The target was a putative gamma-glutamylcyclotransferase from Draconibacterium.

Target sequence: MINVFVYGSLLFPEIADGLCGQTVKSEVATLKGFARVAIKGADYPAIIPMKNSEVKGKVLLHLNEKAIGLLAFYEGNEYKIVPVEVETDSLIINAIAFVWKAGYEFLEDFDWNKAQFKSESLEFYRDEIIPATVKEYYNQ

Starting nanobody sequence (numbered sequentially): EVQLVESGGGLVQAGGSLRLFCAASGFTFSDYTMAWLRQAPGKRREWVALIYTDGSTKYADSVKDRFTISRDNAKNTVSLQMNSLKPEDTAIYFCARIVPGPGLLWGQGTQVTVSS

Modelled complex:
């Protein structure tokens, strides 16, 4: 069972639950020492190490091996898995996070826009990207 | 670096045809589900067609039976054949890489204008 800190598309239950095939328990959480940034030509974000910065997101709780396999496939090769500590209202929780490992030249200098993602992208992710991801995962 | 470069757009009369091309580089093309998206002026970006790694396809209802997506893994290209074009097909068309990965990554787009 592993906890995962999420900060982008997986903040939305429509995406996280759809990908994992079940309702995923989560809590609002903060990751210190990182900044979230938009990616050039993309509707999903990255996080990178940055002093005196923090990322507000969620921790997905107690994910099993099947869910972790799907999440890792979904995140792909642009990210590395990093052990992190995240803060909830009352606890520090050990988790993993997907941290950008591709070049910084692909990143914007401004934050990802969650509201814009919700209004413009969420329906396509729910209805097409997540089903396509599950299809491709089991067809490999 | 990942690049998707669209081409083949232009002005065409209603009822006409166009073929769009997308050249992909900077990633293992055959491992990815690819897509065409479009955005008309003042409208949200919408998906048009998907092509999976096994070559199977899926289409939005608005273009079904008129548009055909195809891929050439040897040339790292995705194509969109557009037949029976209508003025409402006027948009910027984007090639996109979608799966695996946590979402859409798209090129700069190519303009298609369908006149009546």
């Amino acid at each position: 069972m592993i906890n995962v800190f999420v900060y982008g598309s997986l903040l939305f239950p429509e995406i996280a639950d759809g990908l994992c095939g079940q309702t995923v328990k989560s809590e609002v959480a903060t990751l210190k020492g990182f900044a979230r940034v938009a990616i050039k030509g993309a509707d999903y974000p990255a996080i990178i190490p940055m002093k005196n910065s923090e990322v507000k997101g969620k921790v997905l709780l107690h994910l099993n091996e099947k869910a972790i396999g799907l999440l890792a496939f979904y995140e792909g090769n642009e990210y590395k898995i990093v052990p992190v500590e995240v803060e909830t209202d009352s606890l520090i929780i050990n988790a993993i996070a997907f941290v950008w490992k591709a070049g910084y030249e692909f990143l914007e200098d401004f934050d990802w826009n969650k509201a814009q993602f919700k209004s413009e992208s969420l329906e396509f992710y729910r209805d097409e990207i997540i089903p396509a991801t599950v299809k491709e995962y089991y067809n490999q | 670096e990942v690049q998707l470069v669209e081409s083949g757009g232009g002005l065409v009369q209603a009822g006409g045809s166009l073929r769009l091309f997308c050249a992909a580089s900077g990633f293992t093309f055959s491992d990815y589900t690819m897509a065409w998206l479009r955005q008309a002026p003042g409208k949200r970006r919408e998906w048009v067609a998907l092509i999976y790694t096994d070559g199977s396809t899926k289409y939005a209802d608005s273009v079904k039976d008129r548009f055909t997506i195809s891929r050439d893994n040897a040339k790292n290209t995705v194509s969109l054949q557009m037949n029976s074009l209508k003025p409402e097909d006027t948009a910027i068309y984007f090639c996109a890489r979608i799966v695996p990965g946590p979402g859409l990554l798209w090129g700069q787009g190519t303009q298609v204008t369908v006149s009546s």

All structures and binding effects below were predicted, and no binder was made or assayed.

## Design 1: L104V

Binder L104, in CDR3, lay against target D43, F124 and I129 and made backbone hydrogen bonds to D43 and Y125. With valine there, the design scored above the starting nanobody and became the baseline. V104 kept the hydrogen bonds and traded target I129 for Y125, while binder I98 took up I129. The shorter side chain may have let the loop settle more closely.

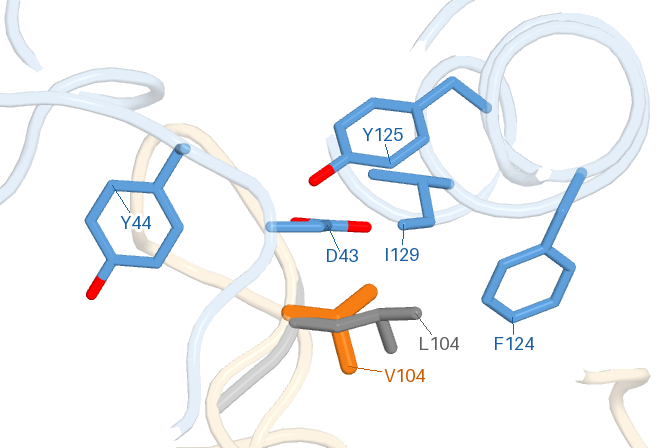
L104V near target D43, F124, Y125 and I129, with the old side chain gray, the new one orange and target residues blue. Dashes in these pictures mark polar contacts in a single prediction; the discussion ignores those that don't recur across predictions.

## Design 2: G101Y

Binder G101, in CDR3, shared a backbone hydrogen bond with target Y74. The tyrosine variant came out far behind in the prediction. The bond survived and the ring added packing on target Y44 and E75, so the contacts did not explain the drop. The loop may need a backbone shape that glycine adopts most easily.

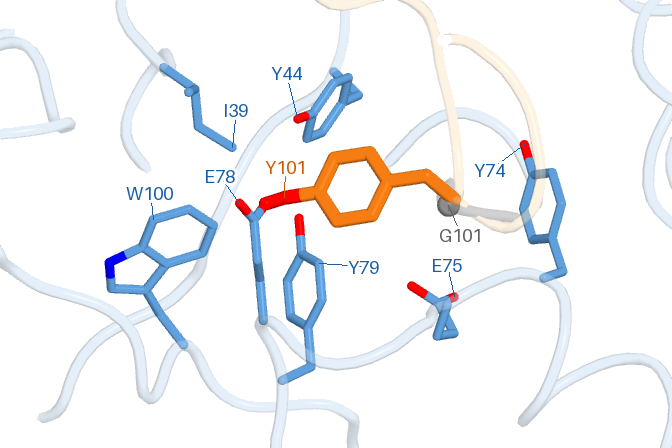
G101Y near target Y44, Y74 and E75.

## Design 3: S56H+G103V

In the binder, S56 of CDR2 hydrogen-bonded to target K135, and G103 of CDR3 grazed target D43, Y44, Y74 and Y125. The pair scored above the baseline and was carried forward. H56 only brushed K135, but V103 packed against target D43, Y125 and I129. Binder L105 and W106 gained hydrogen bonds to the target backbone at G41 and K40, while binder P102 lost its hold on Y74 and E75. The rearranged CDR3 may have helped, although neither mutation was tested alone.

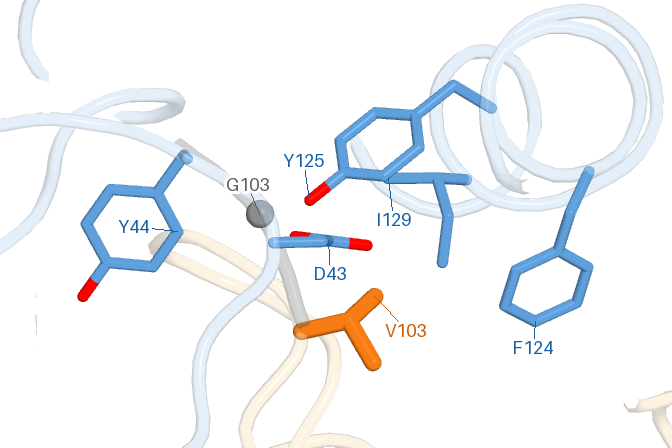
G103V near target D43, Y125 and I129.

## Design 4: D54S+G101L+V103I+V104Y

Binder D54, in CDR2, formed a salt bridge with target K135. In CDR3, G101 bonded to target Y74, V103 packed on D43, Y125 and I129, and V104 now only skimmed G41 and A42. This combination fell far behind in the prediction. It could not be placed reliably on the target, perhaps because it both removed a charge pair and crowded the loop.

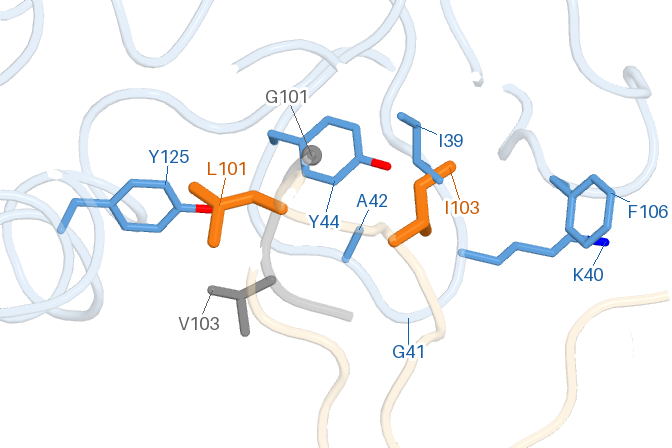
V103I and G101L laid onto the earlier design's pose, near target G41, A42, Y44 and Y125.

## Design 5: T33I+I98L+V103G+V104P

Binder T33, in CDR1, hydrogen-bonded to target E136, and I98, in CDR3, rested on target I129. V103 and V104 sat as just described. The design scored far above the baseline and replaced it.

I33 packed on E136, and L98 reached both F124 and I129, a hydrophobic patch on a target helix. P104 packed on target D43 and Y125, while the restored G103 made little contact. Binder P102 regained Y74 and framework R44 met target E120, though binder Y52 and T53 lost some contacts with K135 and E136. Proline may have stiffened the loop in a suitable shape, but the gain could not be assigned to one mutation.

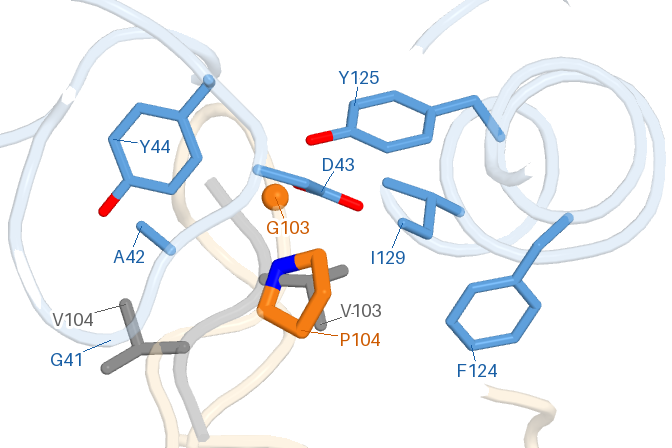
V103G and V104P near target D43, Y44, Y125 and I129.

## Design 6: P102Y

Binder P102 sat among target Y44, Y74, E75 and Y79, with its backbone bonded to Y74 and Y125. Tyrosine put the design far behind in the prediction. No dependable binding mode emerged, suggesting that this largely aromatic pocket suited proline's compact ring better than a long side chain.

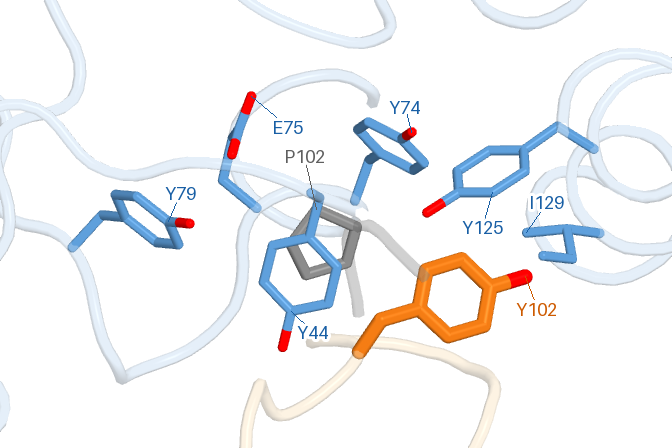
P102Y laid onto the earlier design's pose, near target Y44, Y74, E75 and Y79.

## Design 7: G101I

Binder G101 still made its backbone bond to target Y74. The isoleucine variant scored far below the baseline. I101 lost that bond and merely grazed target Y44, Y74, E75 and E78, although binder H56 gained a hydrogen bond to K135. As with tyrosine, a side chain here probably strained the loop.

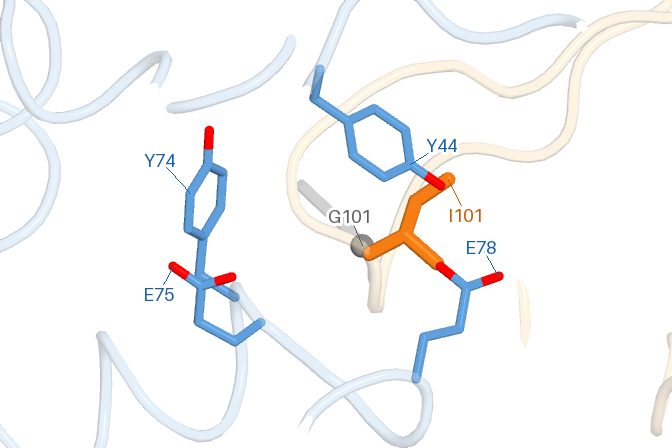
G101I near target Y44, Y74, E75 and E78.

## Design 8: P104F

Binder P104 rested against target D43 and Y125. With phenylalanine, the design came out far behind in the prediction. F104 kept both partners, bonded to them through its backbone and also reached target F124 and I129, so lost contacts were not the explanation. Since valine had also scored above leucine, a compact residue seemed to matter more than reach.

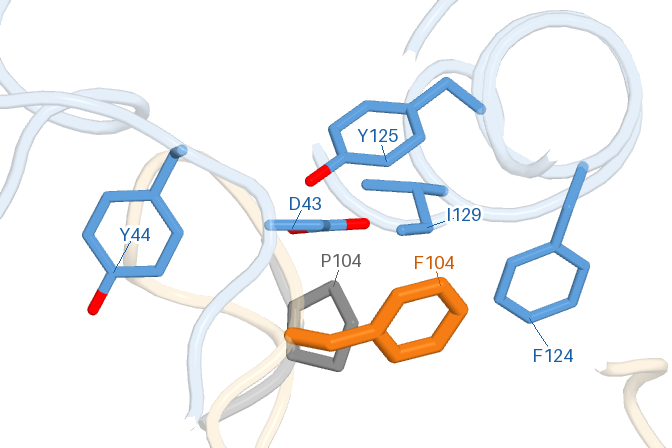
P104F near target D43, F124, Y125 and I129.

## Design 9: R97S+P104T

Binder R97, in CDR3, formed a salt bridge with target E78, and P104 packed on D43 and Y125. The double mutant scored far below the baseline. Its position on the target was uncertain, and losing the charge pair, proline's rigidity or both could have been responsible.

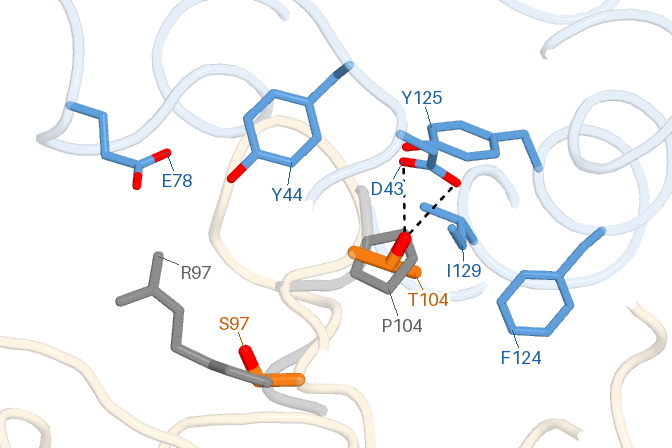
P104T and R97S near target D43, E78 and Y125.

## Design 10: Y52F+L98I

Binder Y52, in CDR2, lay on target A132, and L98 on target F124 and I129. This design came out behind in the prediction. F52 kept A132, whereas I98 made no lasting contact with the target. Lost hydrophobic packing was the likelier cause, though a role for the tyrosine hydroxyl was not excluded.

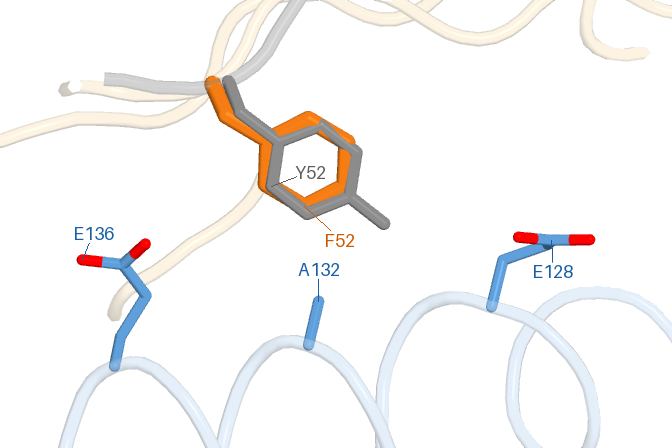
Y52F near target E128, A132 and E136.

## Design 11: G103Y

Binder G103 only brushed target Y44, Y125 and I129. Tyrosine left the design scoring far below the baseline. Y103 packed on target E78 instead. Binder L98 lost F124, V99 lost A132, and P102 swapped its hydrogen bond from Y74 to Y44. Accommodating the ring apparently disturbed the rest of CDR3.

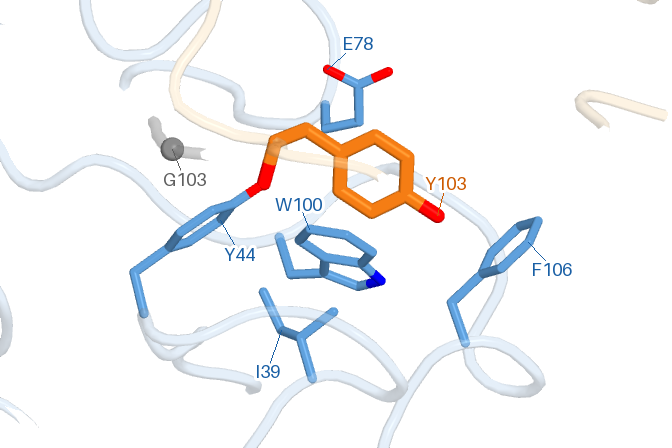
G103Y near target Y44 and E78, with the old binder laid onto the new pose.

## Design 12: G103A

The same lightly contacting glycine, beside target Y44, Y125 and I129, became alanine. The variant finished far behind in the prediction. Adding just a methyl group left no trustworthy pose. Because valine had been accepted before P104 was introduced, the need for glycine probably depended on the surrounding loop.

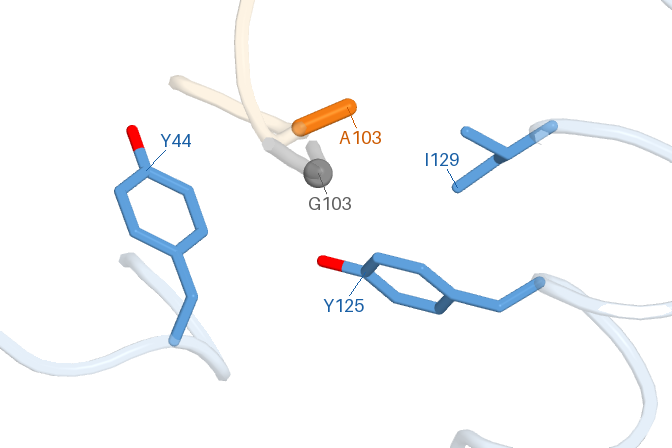
G103A near target Y44, Y125 and I129.

## Design 13: P102F+L105E

Binder P102 occupied the pocket of target Y44, Y74, E75 and Y79, while L105 skimmed target K40, G41, A42 and Y44. Together the mutations scored far below the baseline. The binder shifted, with F102 reaching target S9, L71 and F98 but leaving Y74, and binder L98 and V99 losing helix contacts. E105 packed on target A42 but lay near the like-charged E78. Both bulk and repulsion may have contributed.

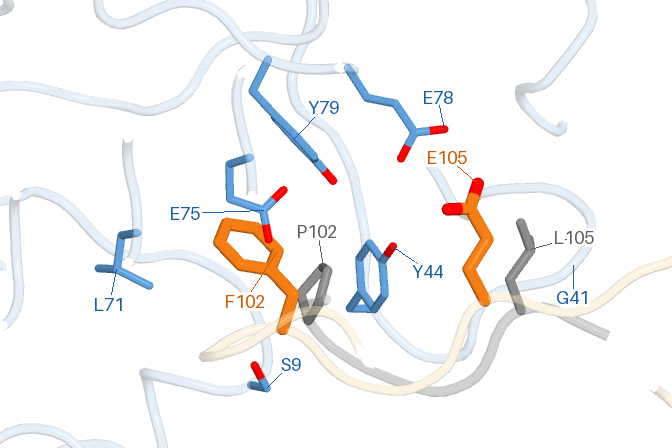
P102F and L105E near target S9, Y44, L71, E78 and Y79.

## Design 14: T53F+K58I

In the binder's CDR2, T53 hydrogen-bonded to target E136, and K58 packed on target E128 and formed a salt bridge with it. The prediction placed this design far behind. F53 merely packed on E136, I58 had no stable partner, and binder V99 lost E136. Nonpolar side chains probably suited these carboxylates less than a hydroxyl and a positive charge.

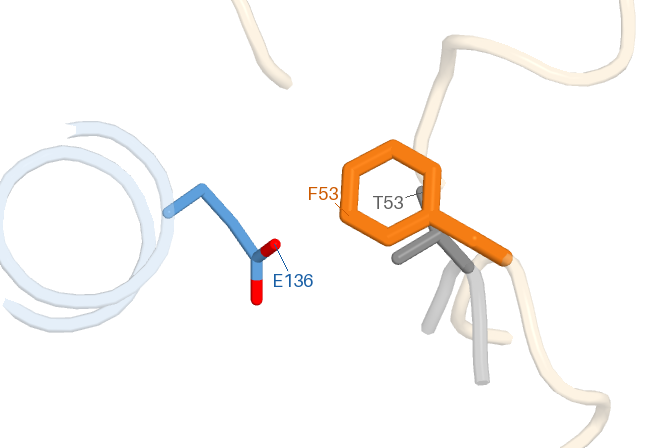
T53F near target E136.

## Design 15: R97S+G101Q+P104R+L105Y

In the binder's CDR3, R97 paired with target E78, G101 bonded to Y74, P104 packed on D43 and Y125, and L105 grazed the loop around G41. The design scored far below the baseline. No reliable complex was predicted, consistent with earlier losses at positions 101 and 104, though the individual effects could not be separated.

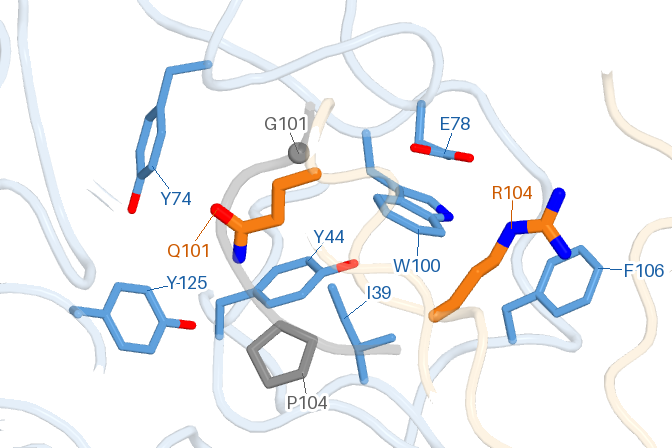
P104R and G101Q laid onto the earlier design's pose, near target Y44, Y74, E78 and Y125.

## Final design and target preferences

Design 5 was the best overall. It differed from the starting nanobody by T33I+S56H+I98L+L104P and scored far above it, with a confidently predicted interface.

Final sequence: EVQLVESGGGLVQAGGSLRLFCAASGFTFSDYIMAWLRQAPGKRREWVALIYTDGHTKYADSVKDRFTISRDNAKNTVSLQMNSLKPEDTAIYFCARLVPGPGPLWGQGTQVTVSS

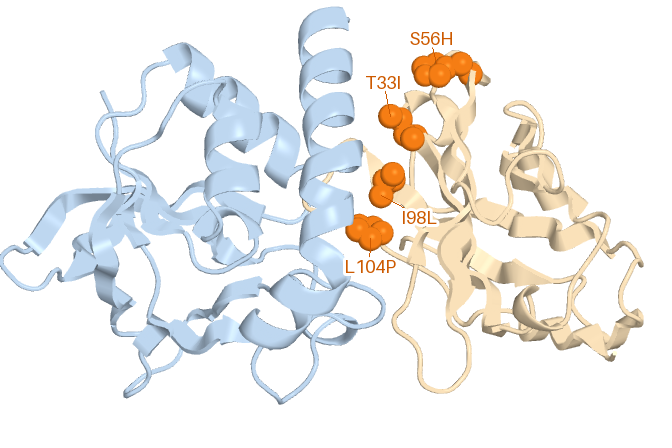
The final complex, with the target pale blue, the binder pale orange and side chains that differ from the start as orange spheres.

The predictions favored a compact CDR3 built from glycine and proline. Binder G101 bonded to the backbone of target Y74, P102 filled the tyrosine-lined pocket, G103 worked best beside P104, and P104 rested on target D43 and Y125. Hydrophobic residues covered the adjoining target helices, with binder W47, L50 and L98 on F124, L98 and V99 on I129, Y52 and V99 on A132, and P100 on F73. Binder W106 lay along target G41 to D43.

At the target's glutamates, the favored design paired binder R97 with E78, K58 with E128, R44 with E123 and the T53 hydroxyl with E136, which I33 also packed against. These pairs were never tested singly. The predictions argued against replacing G101, adding a side chain at 103 beside P104, or placing aromatic rings at 102 or 104, even where contacts increased. Less directly, they disfavored removing the glutamates' polar partners or putting a negative charge near target E78.